The target is an N-acetyltransferase.

Target sequence: MIASPDFVRSIITHPDVWPHLSEDGDDPAEFEPADAVYFRYGDFGFVEFRACGRHWYQAHIAMLRGTPRVQSFARLCMEIMRRDHGALAFTGFIPATNRAALINALRCGFSEEGRMKNVFLKNGQLVDMVVMGAR

Starting minibinder sequence: YEWARMLRSILRREMRRRGRAGEVSEELIEEAVELFVRLMNDSVSDEEKVQSIQRRQEIEKELGLPFLFLLHF

Computed backbone of the complex, before any changes:
Amino acid sequence: MIASPDFVRSIITHPDVWPHLSEDGDDPAEFEPADAVYFRYGDFGFVEFRACGRHWYQAHIAMLRGTPRVQSFARLCMEIMRRDHGALAFTGFIPATNRAALINALRCGFSEEGRMKNVFLKNGQLVDMVVMGAR
Amino acid sequence: YEWARMLRSILRREMRRRGRAGEVSEELIEEAVELFVRLMNDSVSDEEKVQSIQRRQEIEKELGLPFLFLLHF
């Protein structure tokens, strides 16, 4: 399922999503979708994969509150990336303050591979960025 | 290390897609990578980290890029 640029922008800028993604100083009006593979999940949100190597993808997810079966959809998208795009490795970056996203990543088969200490500016405070990986 | 290479690769891919690859964009990309490495250095003060984040955001705007760490999972 393919997400349009307008759909992606509508999800990214939604009040359920933007406050959890953005760093202090980011302007939602300036957002544009990346050169990436996007998978649309109904009207709930999307999963995004940005190539960062020949077989290595940076994975992103953005979903409205209360989205059902997010983990199943994300796992399906990862299988499609393995099958159709040759993905061998996935990396996600999650602010340490976003505990729900960390738990969801674990349930999607990601594990914590490291932390970038105090590199994300949120609500006037430096927070860690958790690096999550999956194969 | 790996994460700095990831950032550089993403930035270069986006500049090529936008038709803006060149000497000026490469200089800005390398500055952004250097700021990223600096942010990972625990000896850097919180004030210097904030300044580095602000400069990185300026570079993103100068390059016209999507937000680089606009992510959660």

All structures and changes in binding described here are computed, not measured.

The first candidate carries p.Phe67Leu, in a binder loop where Phe67 rests against target Trp18, Asp26 and Phe31. Per the predictions, the mutation appears to be neutral, and the starting design remains the reference, the best design so far. Leu67 touches target Asp26 and Asp27, while binder Phe73 gains target His60. The aromatic contacts at position 67 therefore seem dispensable.

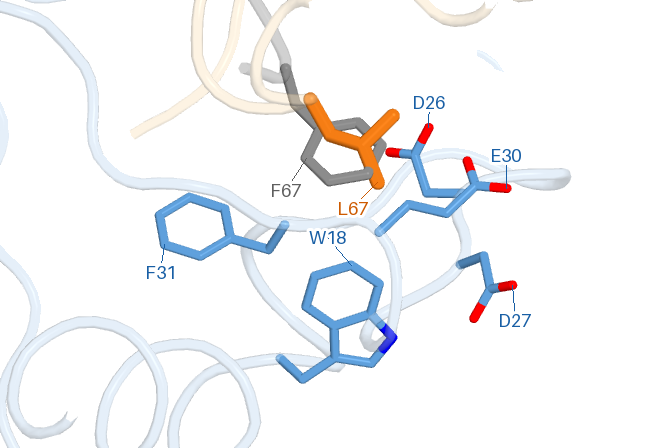
Close-up of p.Phe67Leu, with the old side chain in gray, the new one in orange, and target residues including Trp18, Asp26 and Phe31 in blue. Throughout, dashed lines are the polar contacts of just the one model drawn; the text goes by what most predictions agree on, which may be fewer bonds.

In the same loop, p.His72Phe replaces a histidine that touches target Leu21 and Ala101 and shares a backbone hydrogen bond with target Ile61. Introduced into this binder, it is a neutral change for predicted binding and is not kept. Phe72 lies against target His60 and bonds through its backbone to target Gln58, apparently an even exchange.

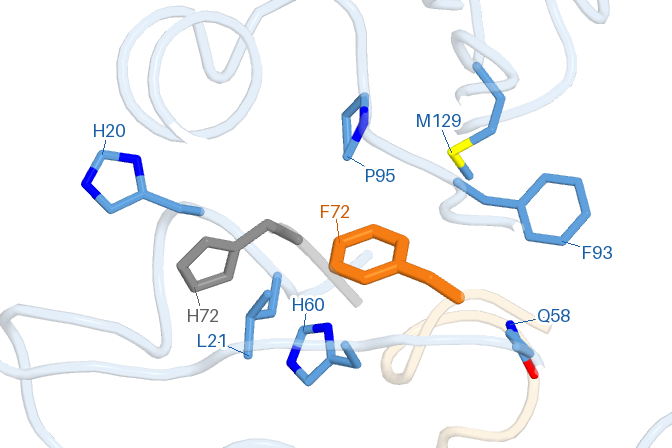
The p.His72Phe site near target Leu21, Gln58 and His60, with the old binder overlaid on the new pose.

The mutation p.Arg13Tyr removes a salt bridge between the binder's first helix and target Asp35. It may render the binder far more potent than the reference in modelled binding, and this candidate becomes the reference. Tyr13 lies across target Ala51, Cys52 and Gly53, whose small size plausibly lets a flat ring approach closely. The pose also shifts: binder Leu7 meets target Met116, binder Ile10 meets target Trp56, and binder Trp3 bonds to the backbone of target Arg115. The benefit may thus extend along the helix.

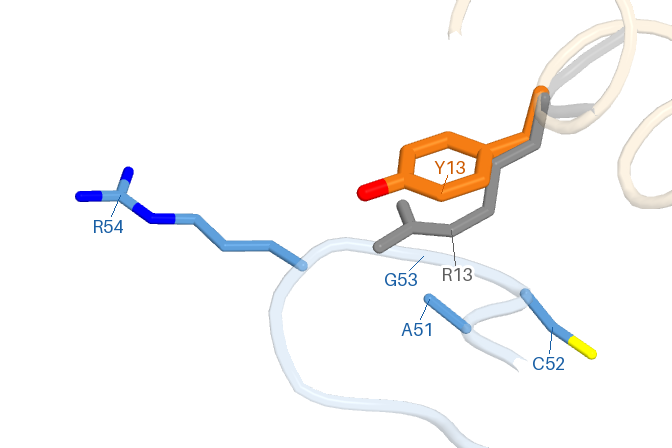
The p.Arg13Tyr site near target Ala51, Cys52 and Gly53, with the old binder overlaid on the new pose.

On that helix, p.Leu7Lys puts a charged side chain where leucine contacts target Met116. There is reason to expect that it makes binding far weaker, so Leu7 stays. Lys7 finds no stable partner, the pose moves, and binder Trp3 loses its contacts with target Gly114, Arg115 and Met116. A charge is probably poorly tolerated in this nonpolar cluster.

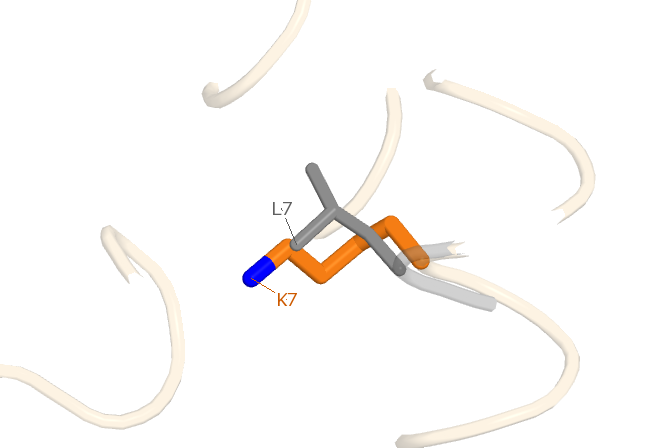
The p.Leu7Lys site, with the old binder overlaid on the new pose and no target residue near enough to draw.

The next candidate applies p.His72Phe to the Tyr13 reference. Here His72 touches target Leu21, Pro95 and Phe120, bonds to the Leu21 backbone, and uses its own backbone to bond to target His60 and Phe93. Per the predictions, the mutation appears to compromise binding, and it is dropped. Phe72 contacts target His60 and Ile61 in a shifted pose, without those hydrogen bonds. Histidine has more to lose in this background, which may explain the difference from the earlier result.

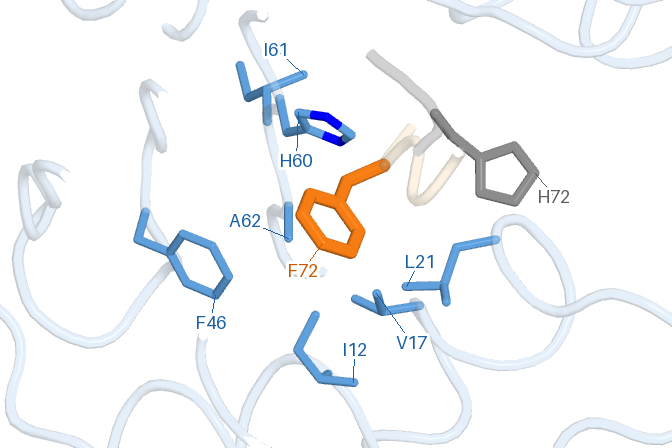
The p.His72Phe site near target Leu21, His60 and Ile61, with the old binder overlaid on the new pose.

Also revisited is p.Phe67Leu, with Phe67 still against target Trp18, Asp26 and Phe31. In this binder, it is a neutral change for computed binding, and the reference stands. Leu67 contacts target Asp26, Glu30 and Phe31, suggesting that a smaller nonpolar side chain covers this patch adequately.

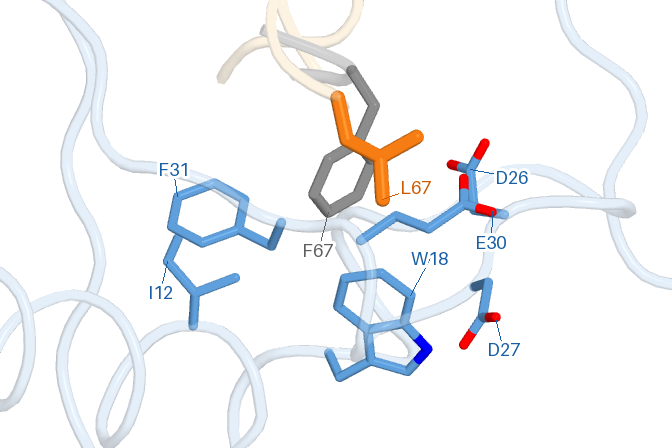
Binder p.Phe67Leu beside target Trp18, Asp26, Glu30 and Phe31.

With p.His72Lys, a flexible, charged side chain replaces the ring lying among target Leu21, Pro95 and Phe120. The mutation is predicted to render the binder less potent at binding than the reference and is set aside. Lys72 retains only the backbone hydrogen bond to target His60. As with phenylalanine in this background, losing the histidine's combination of packing and hydrogen bonding is the likely cost.

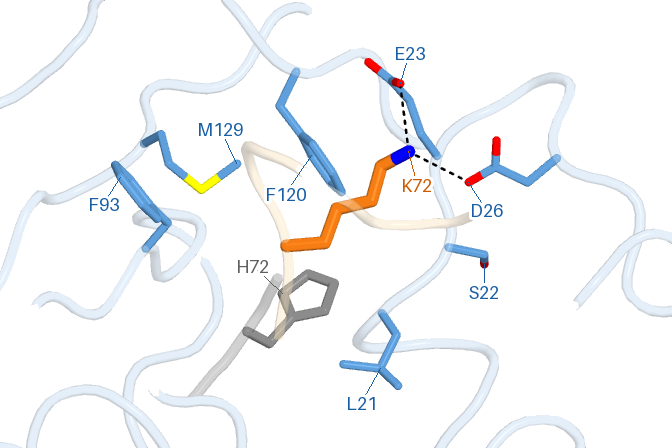
Binder p.His72Lys among target Leu21, Glu23, Phe93 and Phe120.

At the binder's C terminus, p.Phe73Ile shrinks a side chain surrounded by target Ala59, Ile61, Ile94, Ala105 and Phe110. There is reason to expect binding that is neither stronger nor weaker, and Phe73 is retained. Ile73 still reaches target Ile61, Ile94 and Ala105, which may be sufficient to occupy this hydrophobic pocket.

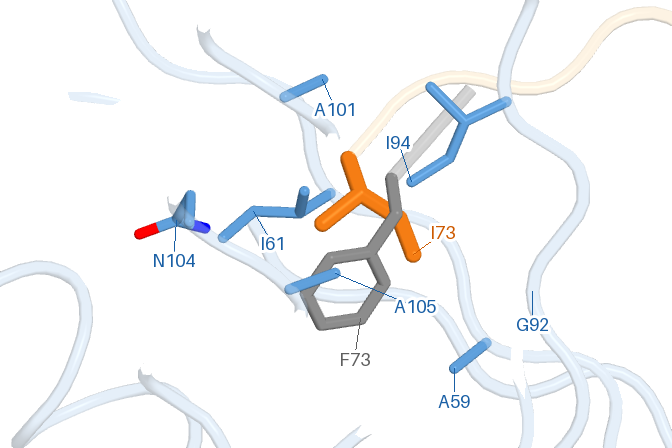
Binder p.Phe73Ile among target Ala59, Ile61, Ile94 and Ala105.

The mutation p.Phe67Pro constrains the loop backbone where phenylalanine meets target Trp18, Asp26 and Phe31. As modelled, it appears to compromise binding, leaving the reference unchanged. Pro67 touches target Asp26, Glu30 and Phe31, just as the tolerated leucine does, so its own contacts do not explain the result. The cost may arise further along the loop, where binder His72 loses its backbone bond to target Phe93 and binder Phe73 leaves target Ala59.

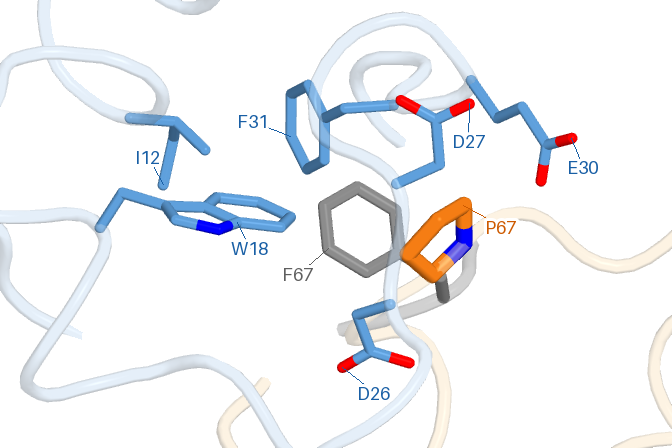
Binder p.Phe67Pro beside target Trp18, Asp26, Glu30 and Phe31.

In the binder's second helix, p.Leu39Asn substitutes an amide for a leucine that leans on target Val119. Introduced into this binder, it is an improvement for predicted binding and enters the reference. Asn39 forms a hydrogen bond to the backbone of target Asn118, which a leucine side chain cannot do. Binder Lys49 and Val50 also gain contact with target Asn118 and Leu126, respectively, suggesting a closer fit along this stretch.

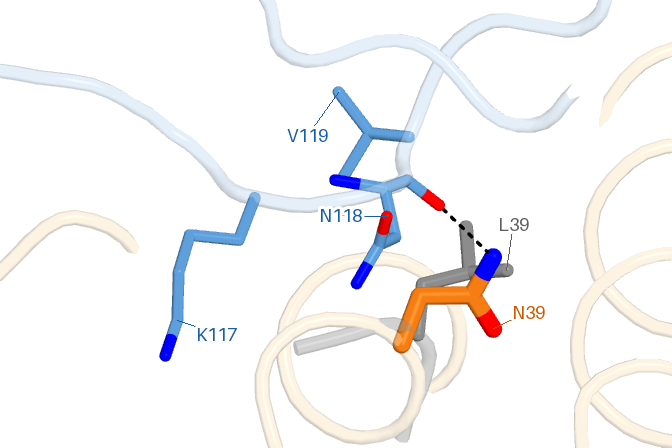
Binder p.Leu39Asn next to target Lys117, Asn118 and Val119.

In the terminal loop, p.Leu71Gln substitutes an amide for a leucine that touches target His60. In the predictions, it may leave the binder as potent at binding as the reference, and it is not adopted. Gln71 keeps that contact and adds a hydrogen bond to the same histidine, while binder Val50 loses target Leu126. The new bond may only repay the cost of removing water from the amide.

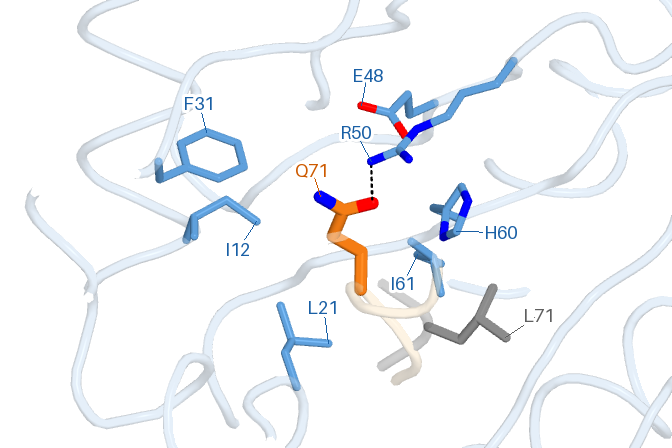
Binder p.Leu71Gln near target Glu48, Arg50 and His60.

The mutation p.Met40Gln alters a second-helix residue lying against target Met116 and Lys117. There is reason to expect that it makes binding stronger, and it is carried forward. Gln40 preserves those contacts and bonds to the backbone of target Lys117, while binder Trp3 recovers its bond to the backbone of target Arg115. Glutamine probably suits the site by combining a reach like methionine's with a polar tip.

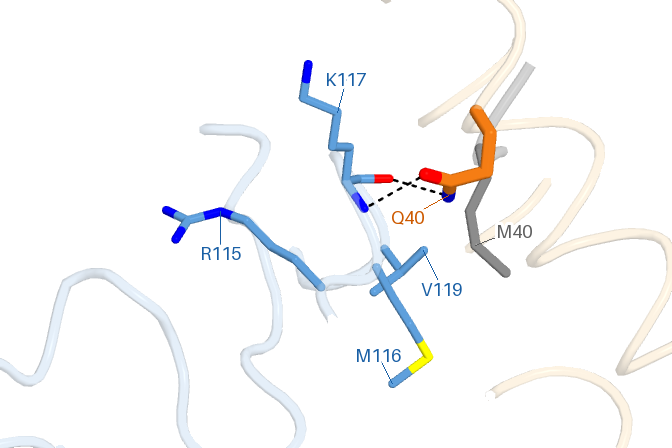
Binder p.Met40Gln next to target Arg115, Met116 and Lys117.

With p.Leu71Phe, an aromatic ring replaces the loop leucine beside target His60. Per the predictions, the mutation appears to be neutral, so Leu71 remains. Phe71 settles among target Phe93, Met116, Phe120 and Met129, but binder Phe73 loses target Ala105, Cys108 and Phe110. Hydrophobic contact gained at one position seems to be surrendered at the other.

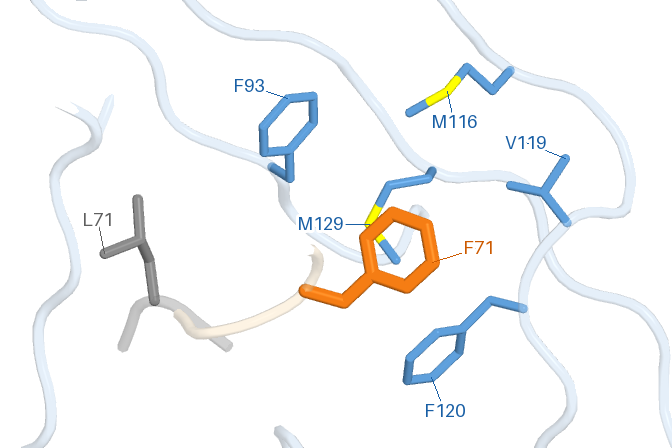
The p.Leu71Phe site near target Phe93, Met116, Phe120 and Met129, with the old binder overlaid on the new pose.

The next candidate applies p.Phe67Pro to the reference containing Asn39 and Gln40, in which Phe67 touches target Trp18 and Phe31. Introduced here, it is an improvement for computed binding and joins the reference. Pro67 again contacts target Asp26, Glu30 and Phe31. Elsewhere, binder Asp42 gains a salt bridge to target Lys117 and binder Trp3 reaches target Val131, although binder His72 loses a backbone bond to target Ile61. Since proline has the same partners as in the unfavorable candidate, the reversal probably reflects how the rest of the interface accommodates a stiffer loop.

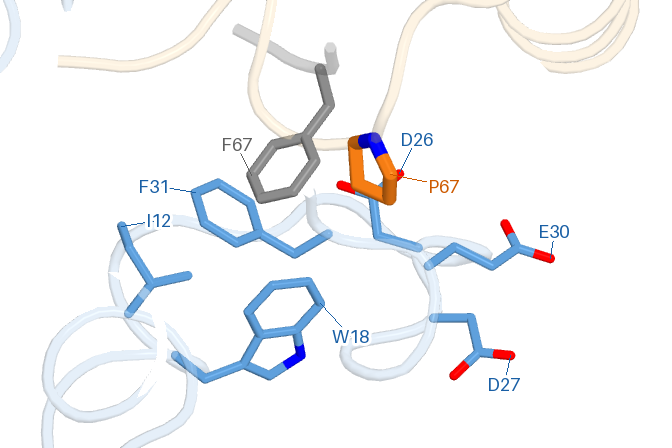
Binder p.Phe67Pro near target Trp18, Asp26, Glu30 and Phe31.

The mutation p.Phe73Trp enlarges the terminal residue, which contacts target Ile61, Ile94 and Ala101 and shares a backbone bond with target Phe93. It is predicted to leave the binder as potent at binding as the reference and is not kept. Trp73 additionally reaches target Gly92, Ala105 and Phe110 but lacks the backbone bond. Together with the isoleucine result, this suggests a pocket tolerant of different side-chain sizes.

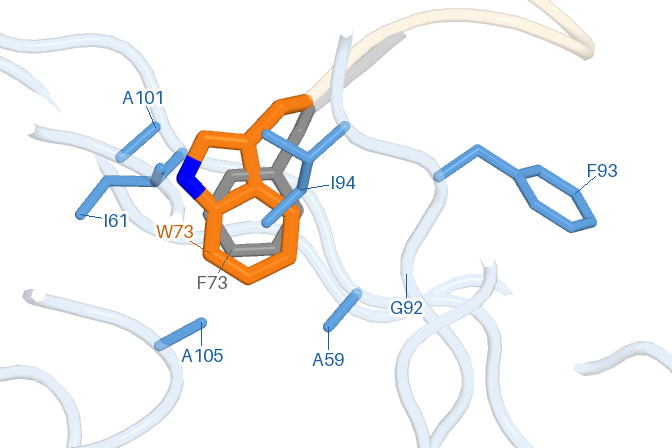
Binder p.Phe73Trp among target Ile61, Gly92, Ile94 and Ala105.

In the binder's third helix, p.Gln57His replaces a glutamine that bonds to target Glu23 and the backbone of target Asp24. There is reason to expect that it makes binding neither stronger nor weaker, and Gln57 stays. His57 bonds to target Glu23 and rests against it, perhaps offsetting the lost backbone interaction.

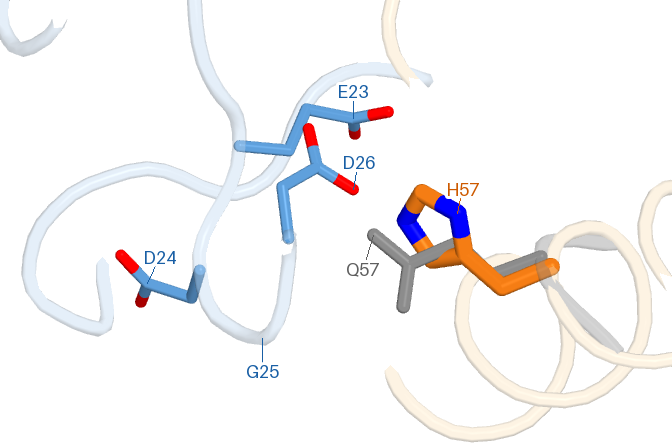
Binder p.Gln57His next to target Glu23, Asp24 and Asp26.

The best design overall carries p.Arg13Tyr/p.Leu39Asn/p.Met40Gln/p.Phe67Pro. Its predicted binding is far better than that of the starting design, and its interface is modelled with confidence.

Final sequence: YEWARMLRSILRYEMRRRGRAGEVSEELIEEAVELFVRNQNDSVSDEEKVQSIQRRQEIEKELGLPPLFLLHF

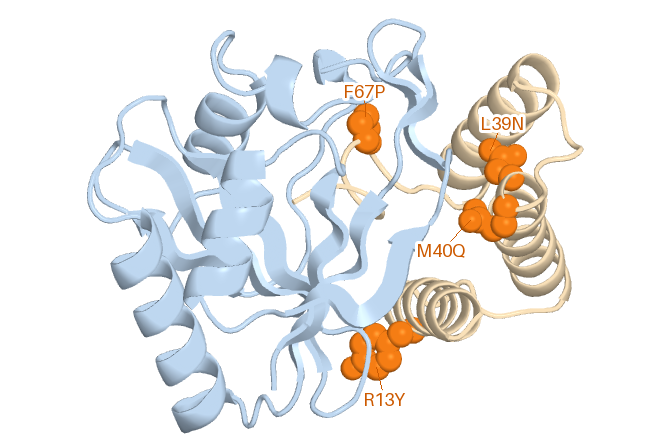
The final complex, with the target in pale blue, the binder in pale orange, and side chains that differ from the start as orange spheres.

For this target, the predictions favor a nonpolar face on the binder's first helix, with Trp3, Met6, Leu7 and Ile10 covering target Trp56, Phe93 and Met116, and tyrosine at binder position 13 over target Ala51 to Gly53. They favor amides at binder positions 39 and 40, where these bond to the backbone of target Asn118 and Lys117. In the modelled third helix, binder Val50 and Ile53 cover target Leu121, while binder Arg56 and Gln57 supply polar partners for target Glu23.

In the binder's terminal loop, position 73 accepts hydrophobic side chains from isoleucine to tryptophan, and position 71 tolerates leucine, glutamine or phenylalanine. Proline at position 67 is favored only in the background containing Asn39 and Gln40. The predictions argue against replacing binder His72 with lysine or phenylalanine where it both packs and hydrogen-bonds extensively, and most strongly against placing lysine at binder position 7.